# Designing a minibinder for a cyanobacterial DUF2783 protein

The target is a DUF2783 domain-containing protein from Cyanobacteriota, possibly a single domain of it. Its site is almost entirely helical and mixes nonpolar, polar and charged side chains.

Target sequence: MTTQAQISPQTDAYYSLIDQLLQCPSGSEPELLNQHRDLLDLQFVQTLLQVAAMLAHQDQQEASQFLVFIARELAQQLKASAQAVTNAE

Starting binder: SLEKKLKIIEFAIDLIEIALSGKGEEEFQKKLKEFKSFIDELPSIDKKKFEKSFEKLGEEMKDGKPPEYYEIIITLVEFLEIILSELENA

Predicted starting complex, target first:
Amino acid sequence: MTTQAQISPQTDAYYSLIDQLLQCPSGSEPELLNQHRDLLDLQFVQTLLQVAAMLAHQDQQEASQFLVFIARELAQQLKASAQAVTNAE
Amino acid sequence: SLEKKLKIIEFAIDLIEIALSGKGEEEFQKKLKEFKSFIDELPSIDKKKFEKSFEKLGEEMKDGKPPEYYEIIITLVEFLEIILSELENA
């Protein structure tokens, strides 16, 4: 799905990664996310939840739940990374 | 601050997961009260803007049936968009 309302390049990258997460083989998600570490920020977590809501509205509950699971994992990683950056400064 | 934004996101995810688990109204209302208390402690937030959202979330879980997952996640996503935007402006 290509909704093109002049979305920023980073927003396009977020949606592309989410689409890949939804299509990737089960169990390959950590490798895919690691390949895109530069995108794994707070805005991406928020975007995951936005897409999860849209999928839930479209009656795609399993895909929605999957994205919520990814959001939880990334929020935990961001919390750990924020503590490490603070200590490194 | 990133820490406050992450805490808000974690509260939202907690509520979604409680709704999915079928743990019931008591656990959901307890987490919702904790979330409201955290928001009330943020000085940069106009708490009146979120009262209807908290009421809607409480009502969606109130009758003891499995919650409408779609209604809860949509309400929480809308809530997150507004509150995280206000934290950016503060």
């Amino acid at each position: 799905m290509t909704t093109q309302a002049q979305i920023s390049p980073q927003t396009d990258a977020y949606y592309s990664l989410i689409d890949q997460l939804l299509q990737c083989p089960s169990g390959s998600e950590p490798e895919l996310l690691n390949q895109h570490r530069d995108l794994l920020d707070l805005q991406f977590v928020q975007t995951l939840l936005q897409v999860a809501a849209m999928l839930a509205h479209q009656d795609q509950q399993e895909a929605s739940q999957f994205l919520v699971f990814i959001a939880r994992e990334l929020a935990q990683q961001l919390k750990a990374s924020a503590q490490a950056v603070t200590n490194a400064e | 601050s990133l820490e406050k934004k992450l805490k808000i996101i974690e509260f939202a995810i907690d509520l979604i997961e409680i709704a999915l688990s079928g743990k019931g109204e008591e656990e959901f209302q307890k987490k919702l009260k904790e979330f409201k208390s955290f928001i009330d402690e943020l000085p940069s937030i106009d708490k009146k803007k979120f009262e209807k959202s908290f009421e809607k979330l409480g009502e969606e879980m109130k009758d003891g049936k499995p919650p409408e997952y779609y209604e809860i996640i949509i309400t929480l996503v809308e809530f997150l968009e507004i509150i995280l935007s206000e934290l950016e402006n503060a």

The 90-residue binder faces the site with helices 1 and 4. All structures and binding changes here are computed predictions, with nothing measured in a lab. Every substitution is made in the working design, the best binder so far.

## I13->Q + I73->W + E81->Y

Q: Binder I13 rests against target L49, A71 and R72, I73 meets target A52 and A53, and E81 hydrogen-bonds to target Q50. What does replacing all three do?

A: The predicted effect is strongly negative, and no reliable binding arrangement emerges. Polar glutamine or bulky tryptophan may suit these largely nonpolar spots poorly.

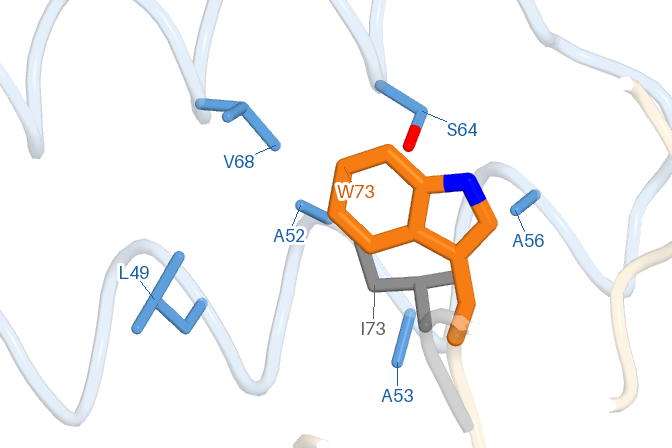
I73->W overlaid on the earlier pose, with the old side chain gray, the new orange, and target residues including A52 and A53 blue. Dashes in these pictures mark polar contacts in a single prediction; the text counts only contacts that most of the models share.

## D14->W + E81->K

Q: Binder D14 forms a salt bridge with target R72, and E81 bonds to target Q50. What happens without these acids?

A: The modelled interaction gets weaker. W14 finds no lasting partner, and K81 only grazes target Q46 and Q50. Either lost polar contact could be responsible.

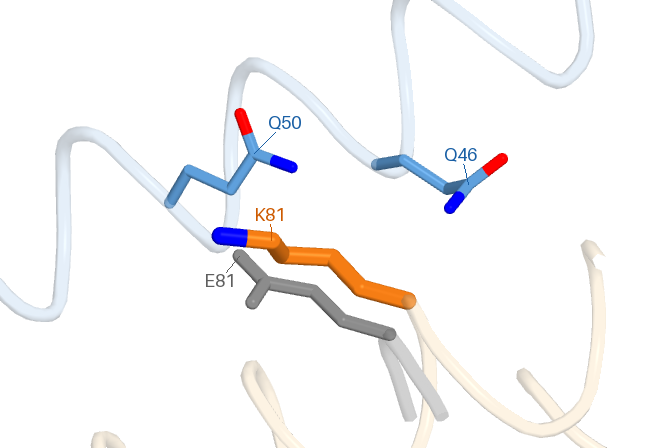
E81->K beside target Q46 and Q50.

## I9->L + D14->Y

Q: On helix 1, I9 touches target L42 and V45, while D14 pairs with target R72. How do leucine and tyrosine fare?

A: They make the modelled interaction much weaker. L9 keeps both partners, but Y14 has no steady one, and binder Y69 stops packing against target S64. The missing salt bridge probably contributes, as may leucine's different branching.

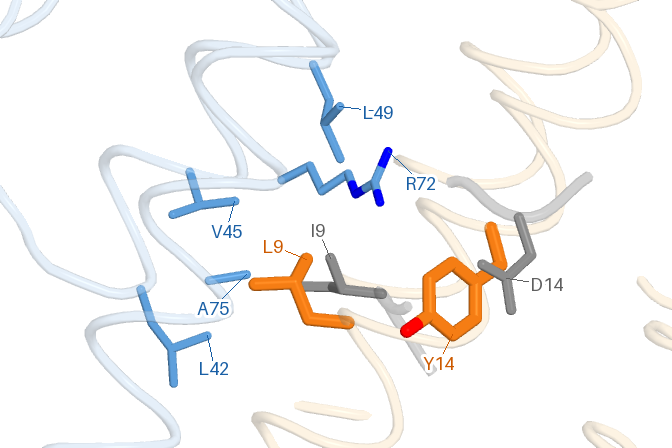
I9->L + D14->Y near target L42, V45 and R72.

## Y70->R + E81->N

Q: On helix 4, Y70 lies against target A56, and E81 bonds to target Q50. What do arginine and asparagine change?

A: The predicted effect is positive, and this becomes the working design. R70 touches target A56 and H57, N81 hydrogen-bonds to target Q46 and Q50, and binder L6 gains target A75. The broader contact may explain the gain, though neither substitution is tested alone.

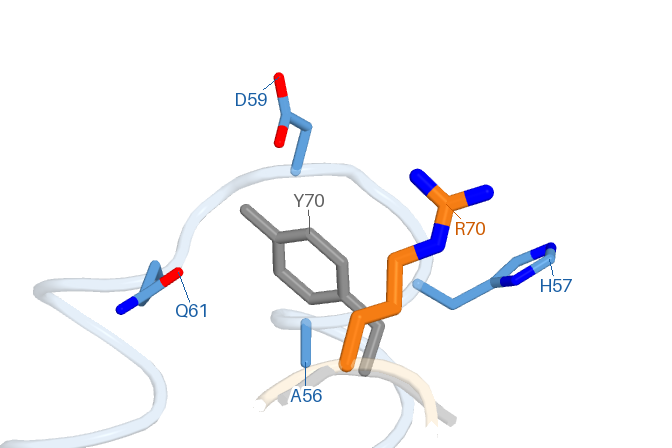
Y70->R with target A56, H57 and D59.

## I73->N + L84->F

Q: Binder I73 covers target A52 and A53, and L84 meets target Q46. What if one turns polar and the other aromatic?

A: The modelled interaction weakens. N73 keeps only target A53, and although F84 still meets target Q46, binder N81 loses its bond there. An amide is probably a poorer match for alanine methyl groups.

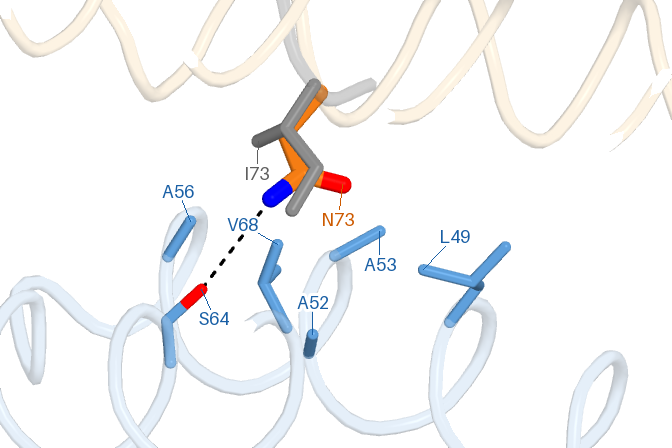
I73->N facing target A52 and A53.

## I9->K + D14->E

Q: Binder I9 contacts target L42 and V45, and D14 bridges to target R72. What follows from a lysine and a longer acid?

A: The predicted effect is negative and large. The binder cannot be placed with confidence. Since glutamate preserves the negative charge, lysine against a nonpolar patch is the likelier cause.

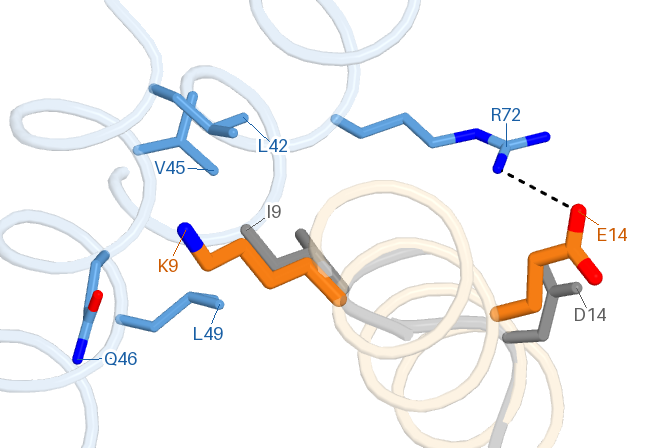
I9->K + D14->E with target L42, V45 and R72.

## E10->Q + L80->Y

Q: Binder E10 forms a salt bridge with target K79, while L80 brushes target L49. How does this pair do?

A: A weaker modelled interaction results. Y80 packs against target L49 and bonds to the backbone of target Q46, but Q10 loses the salt bridge. Binder L6, I9 and N81 also shed contacts, and together the losses seem to outweigh the gains.

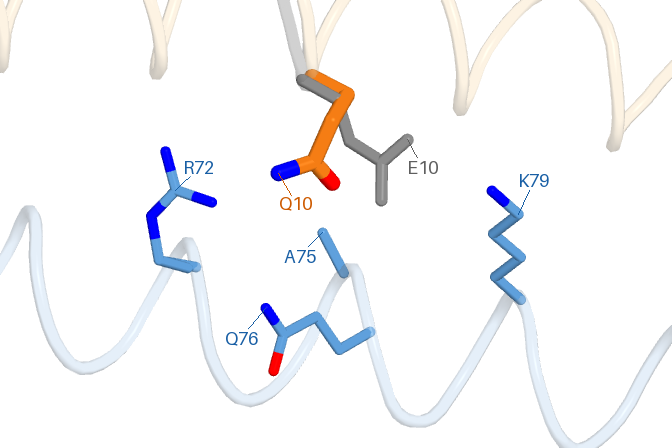
E10->Q near target R72, A75 and K79.

## I9->M + Y69->L

Q: Binder I9 touches target L42 and V45. On helix 4, Y69 nestles among target A56, Q61, S64 and Q65, hydrogen-bonding to the serine. What do these replacements bring?

A: Their predicted effect is negative. M9 adds target Q46, but L69 merely skims target Q61, and binder L6 and I73 each lose a partner. Leucine's shorter reach or methionine's flexibility could be the cost.

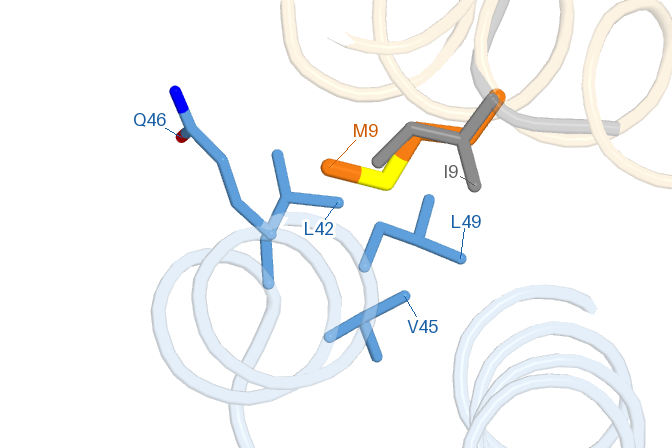
I9->M beside target L42, V45 and Q46.

## I13->V + I73->Y + I74->V

Q: Binder I13 contacts target L49, A71 and R72, I73 target A52 and A53, and I74 target H57. What if all three isoleucines change?

A: The modelled interaction gets far weaker. V13 loses target A71, and V74 loses target H57. Y73 reaches target A56, V68 and S64, apparently displacing binder Y69. The isoleucines may simply fit this surface more closely.

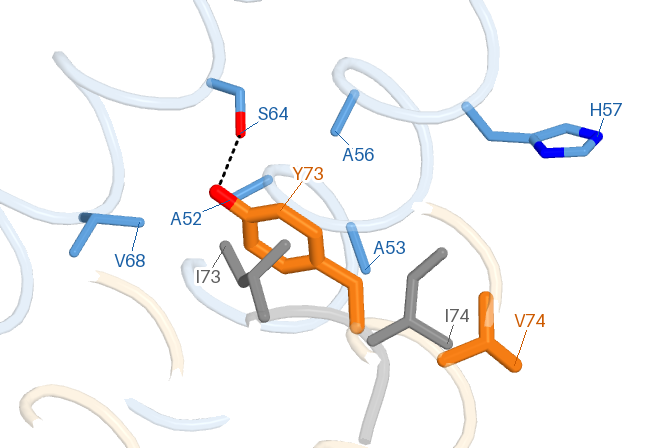
I73->Y + I74->V among target A53, A56, H57 and S64.

## I13->K + L84->M

Q: Binder I13 sits against target L49, A71 and R72, and L84 against target Q46. What is the effect of lysine and methionine?

A: It is predicted to be strongly negative, leaving no dependable model of the complex. Lysine plausibly buries a charge beside the already positive target R72.

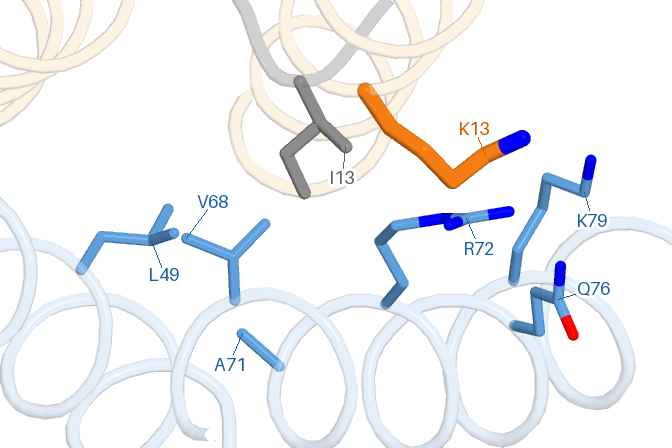
I13->K with target L49, A71 and R72.

## E3->L + L80->M + I82->Q

Q: Binder E3, early in helix 1, hardly reaches target T86. L80 grazes target L49, and I82 has no regular target partner. How does changing them play out?

A: The modelled interaction gets stronger, and all three join the working design. L3 lies against target K79, A82 and Q83, and M80 settles onto target L49. Binder Q82 stays unengaged, and N81 loses its bond to target Q50. Added nonpolar packing is the likely benefit.

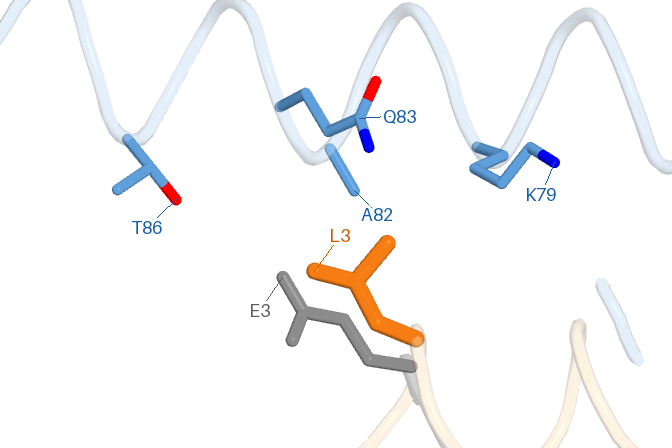
E3->L near target K79, A82 and Q83.

## R70->Y + V77->A

Q: Binder R70 touches target A56 and now forms a salt bridge with target D59. V77 contacts target L49, Q50 and A53. What comes of restoring tyrosine and trimming valine?

A: The predicted effect is negative. Y70 retains only target A56, and A77 scarcely reaches the target. Lost charge pairing and lost packing may both matter.

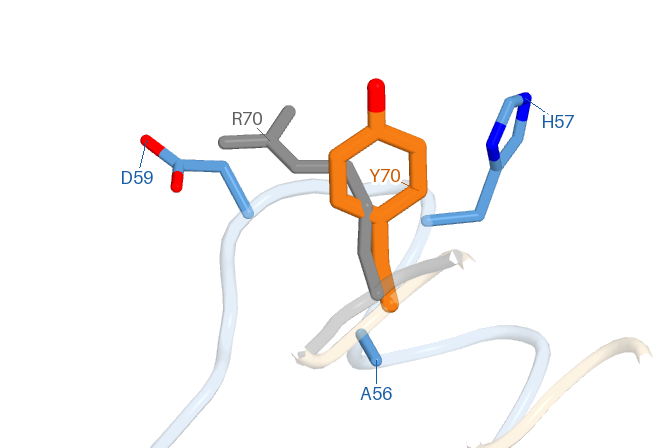
R70->Y beside target A56, H57 and D59.

## L3->I + L20->M

Q: On helix 1, L3 meets target K79, A82 and Q83, and L20 meets target Q65. How do other nonpolar residues compare?

A: The modelled interaction is about the same, so the working design stands. I3 loses target K79, M20 has no steady contact, and binder I9 loses target L42. These losses do not explain the even result.

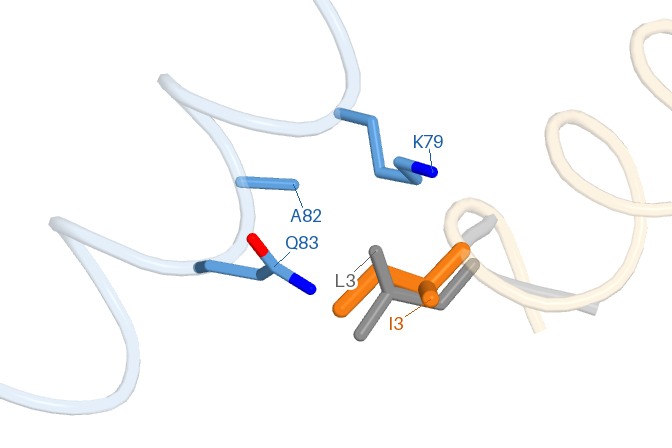
L3->I with target K79, A82 and Q83.

## Y69->N + L84->A

Q: Binder Y69 contacts target A56, Q61, S64 and Q65, and L84 touches target Q46. What happens when both shrink?

A: The modelled interaction becomes much weaker. Both replacements make only glancing contact, and binder I73 loses target A52. Thinner packing at both ends of helix 4 is a plausible cause.

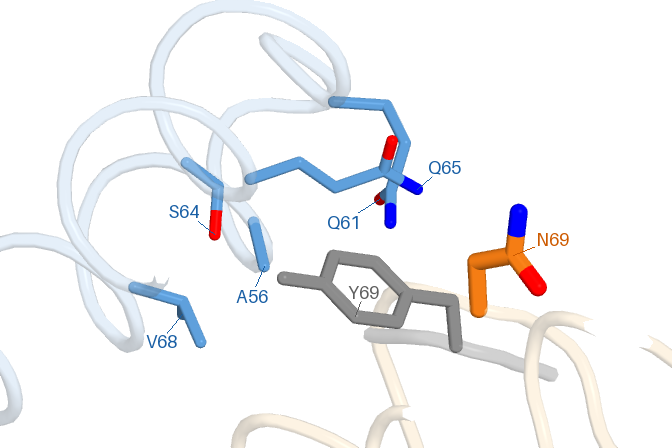
Y69->N among target Q61, S64 and Q65.

## L2->M + E17->D

Q: Binder L2 touches target L42, while E17 packs and pairs charges with target R72. What do these conservative substitutions do?

A: The predicted effect is roughly neutral, and neither is kept. M2 adds target L78, and D17 holds the salt bridge without the packing. Preserving the main contacts may be enough.

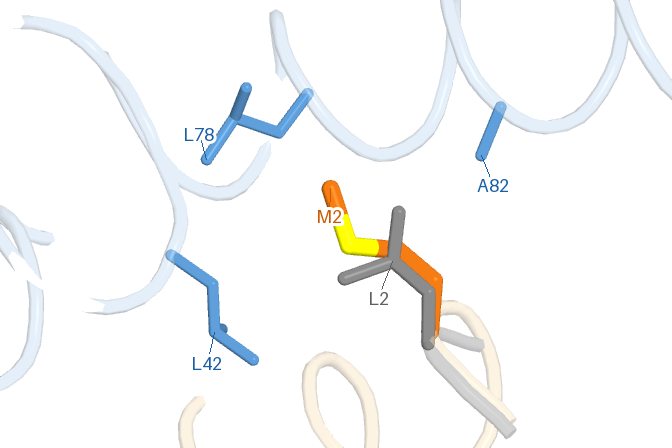
L2->M near target L42, L78 and A82.

## K5->M + A19->I

Q: On helix 1, K5 leans on target L42, and A19 has no lasting target contact. What does making both more hydrophobic do?

A: The predicted effect is positive, and both enter the working design. M5 still meets target L42, and I19 remains unengaged. Binder E17 gains target V68 and L20's backbone bonds to target Q61, while binder Y69 loses most of its contacts. Methionine may suit the leucine better, or I19 may act indirectly.

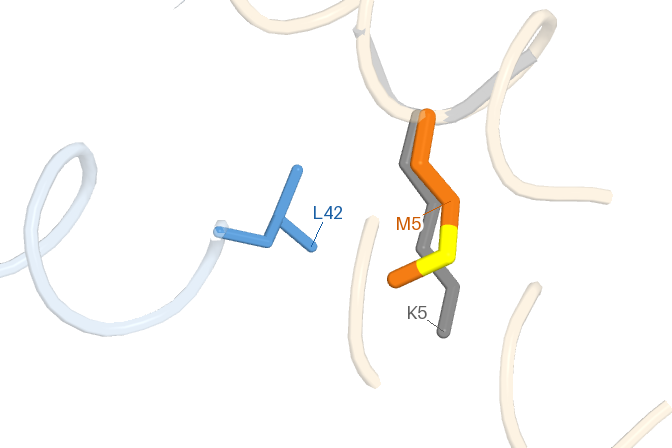
K5->M beside target L42.

## What the target wants

The best design, with a far stronger modelled interaction than the start, carries E3->L + K5->M + A19->I + Y70->R + L80->M + E81->N + I82->Q.

Final binder: SLLKMLKIIEFAIDLIEIILSGKGEEEFQKKLKEFKSFIDELPSIDKKKFEKSFEKLGEEMKDGKPPEYREIIITLVEFMNQILSELENA

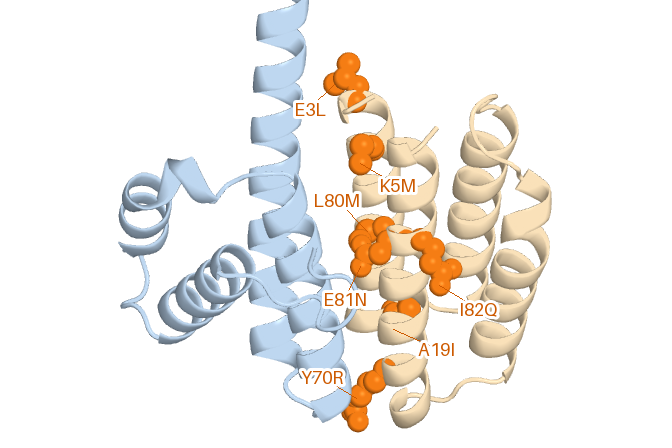
The final complex, with the target pale blue, the binder pale orange and the substituted side chains as orange spheres.

Because substitutions come in groups, single-position preferences are inferences. The predictions favor a nonpolar centre of binder I9, I13, I73, I74 and V77 over target L42, V45, L49, A53 and A71, extended by binder L3, M5, L6, M80 and L84. Around it, they favor acids at binder positions 10, 14 and 17 for target K79 and R72, arginine at 70 for target D59, and asparagine at 81 for target Q46.

They disfavor designs that put charged, polar or aromatic residues in the centre, shrink its side chains or remove salt bridges. Designs that replace binder Y69 also fare worse, although its contacts fade in the final model. Binder positions 2, 3, 17 and 20 appear to tolerate conservative changes.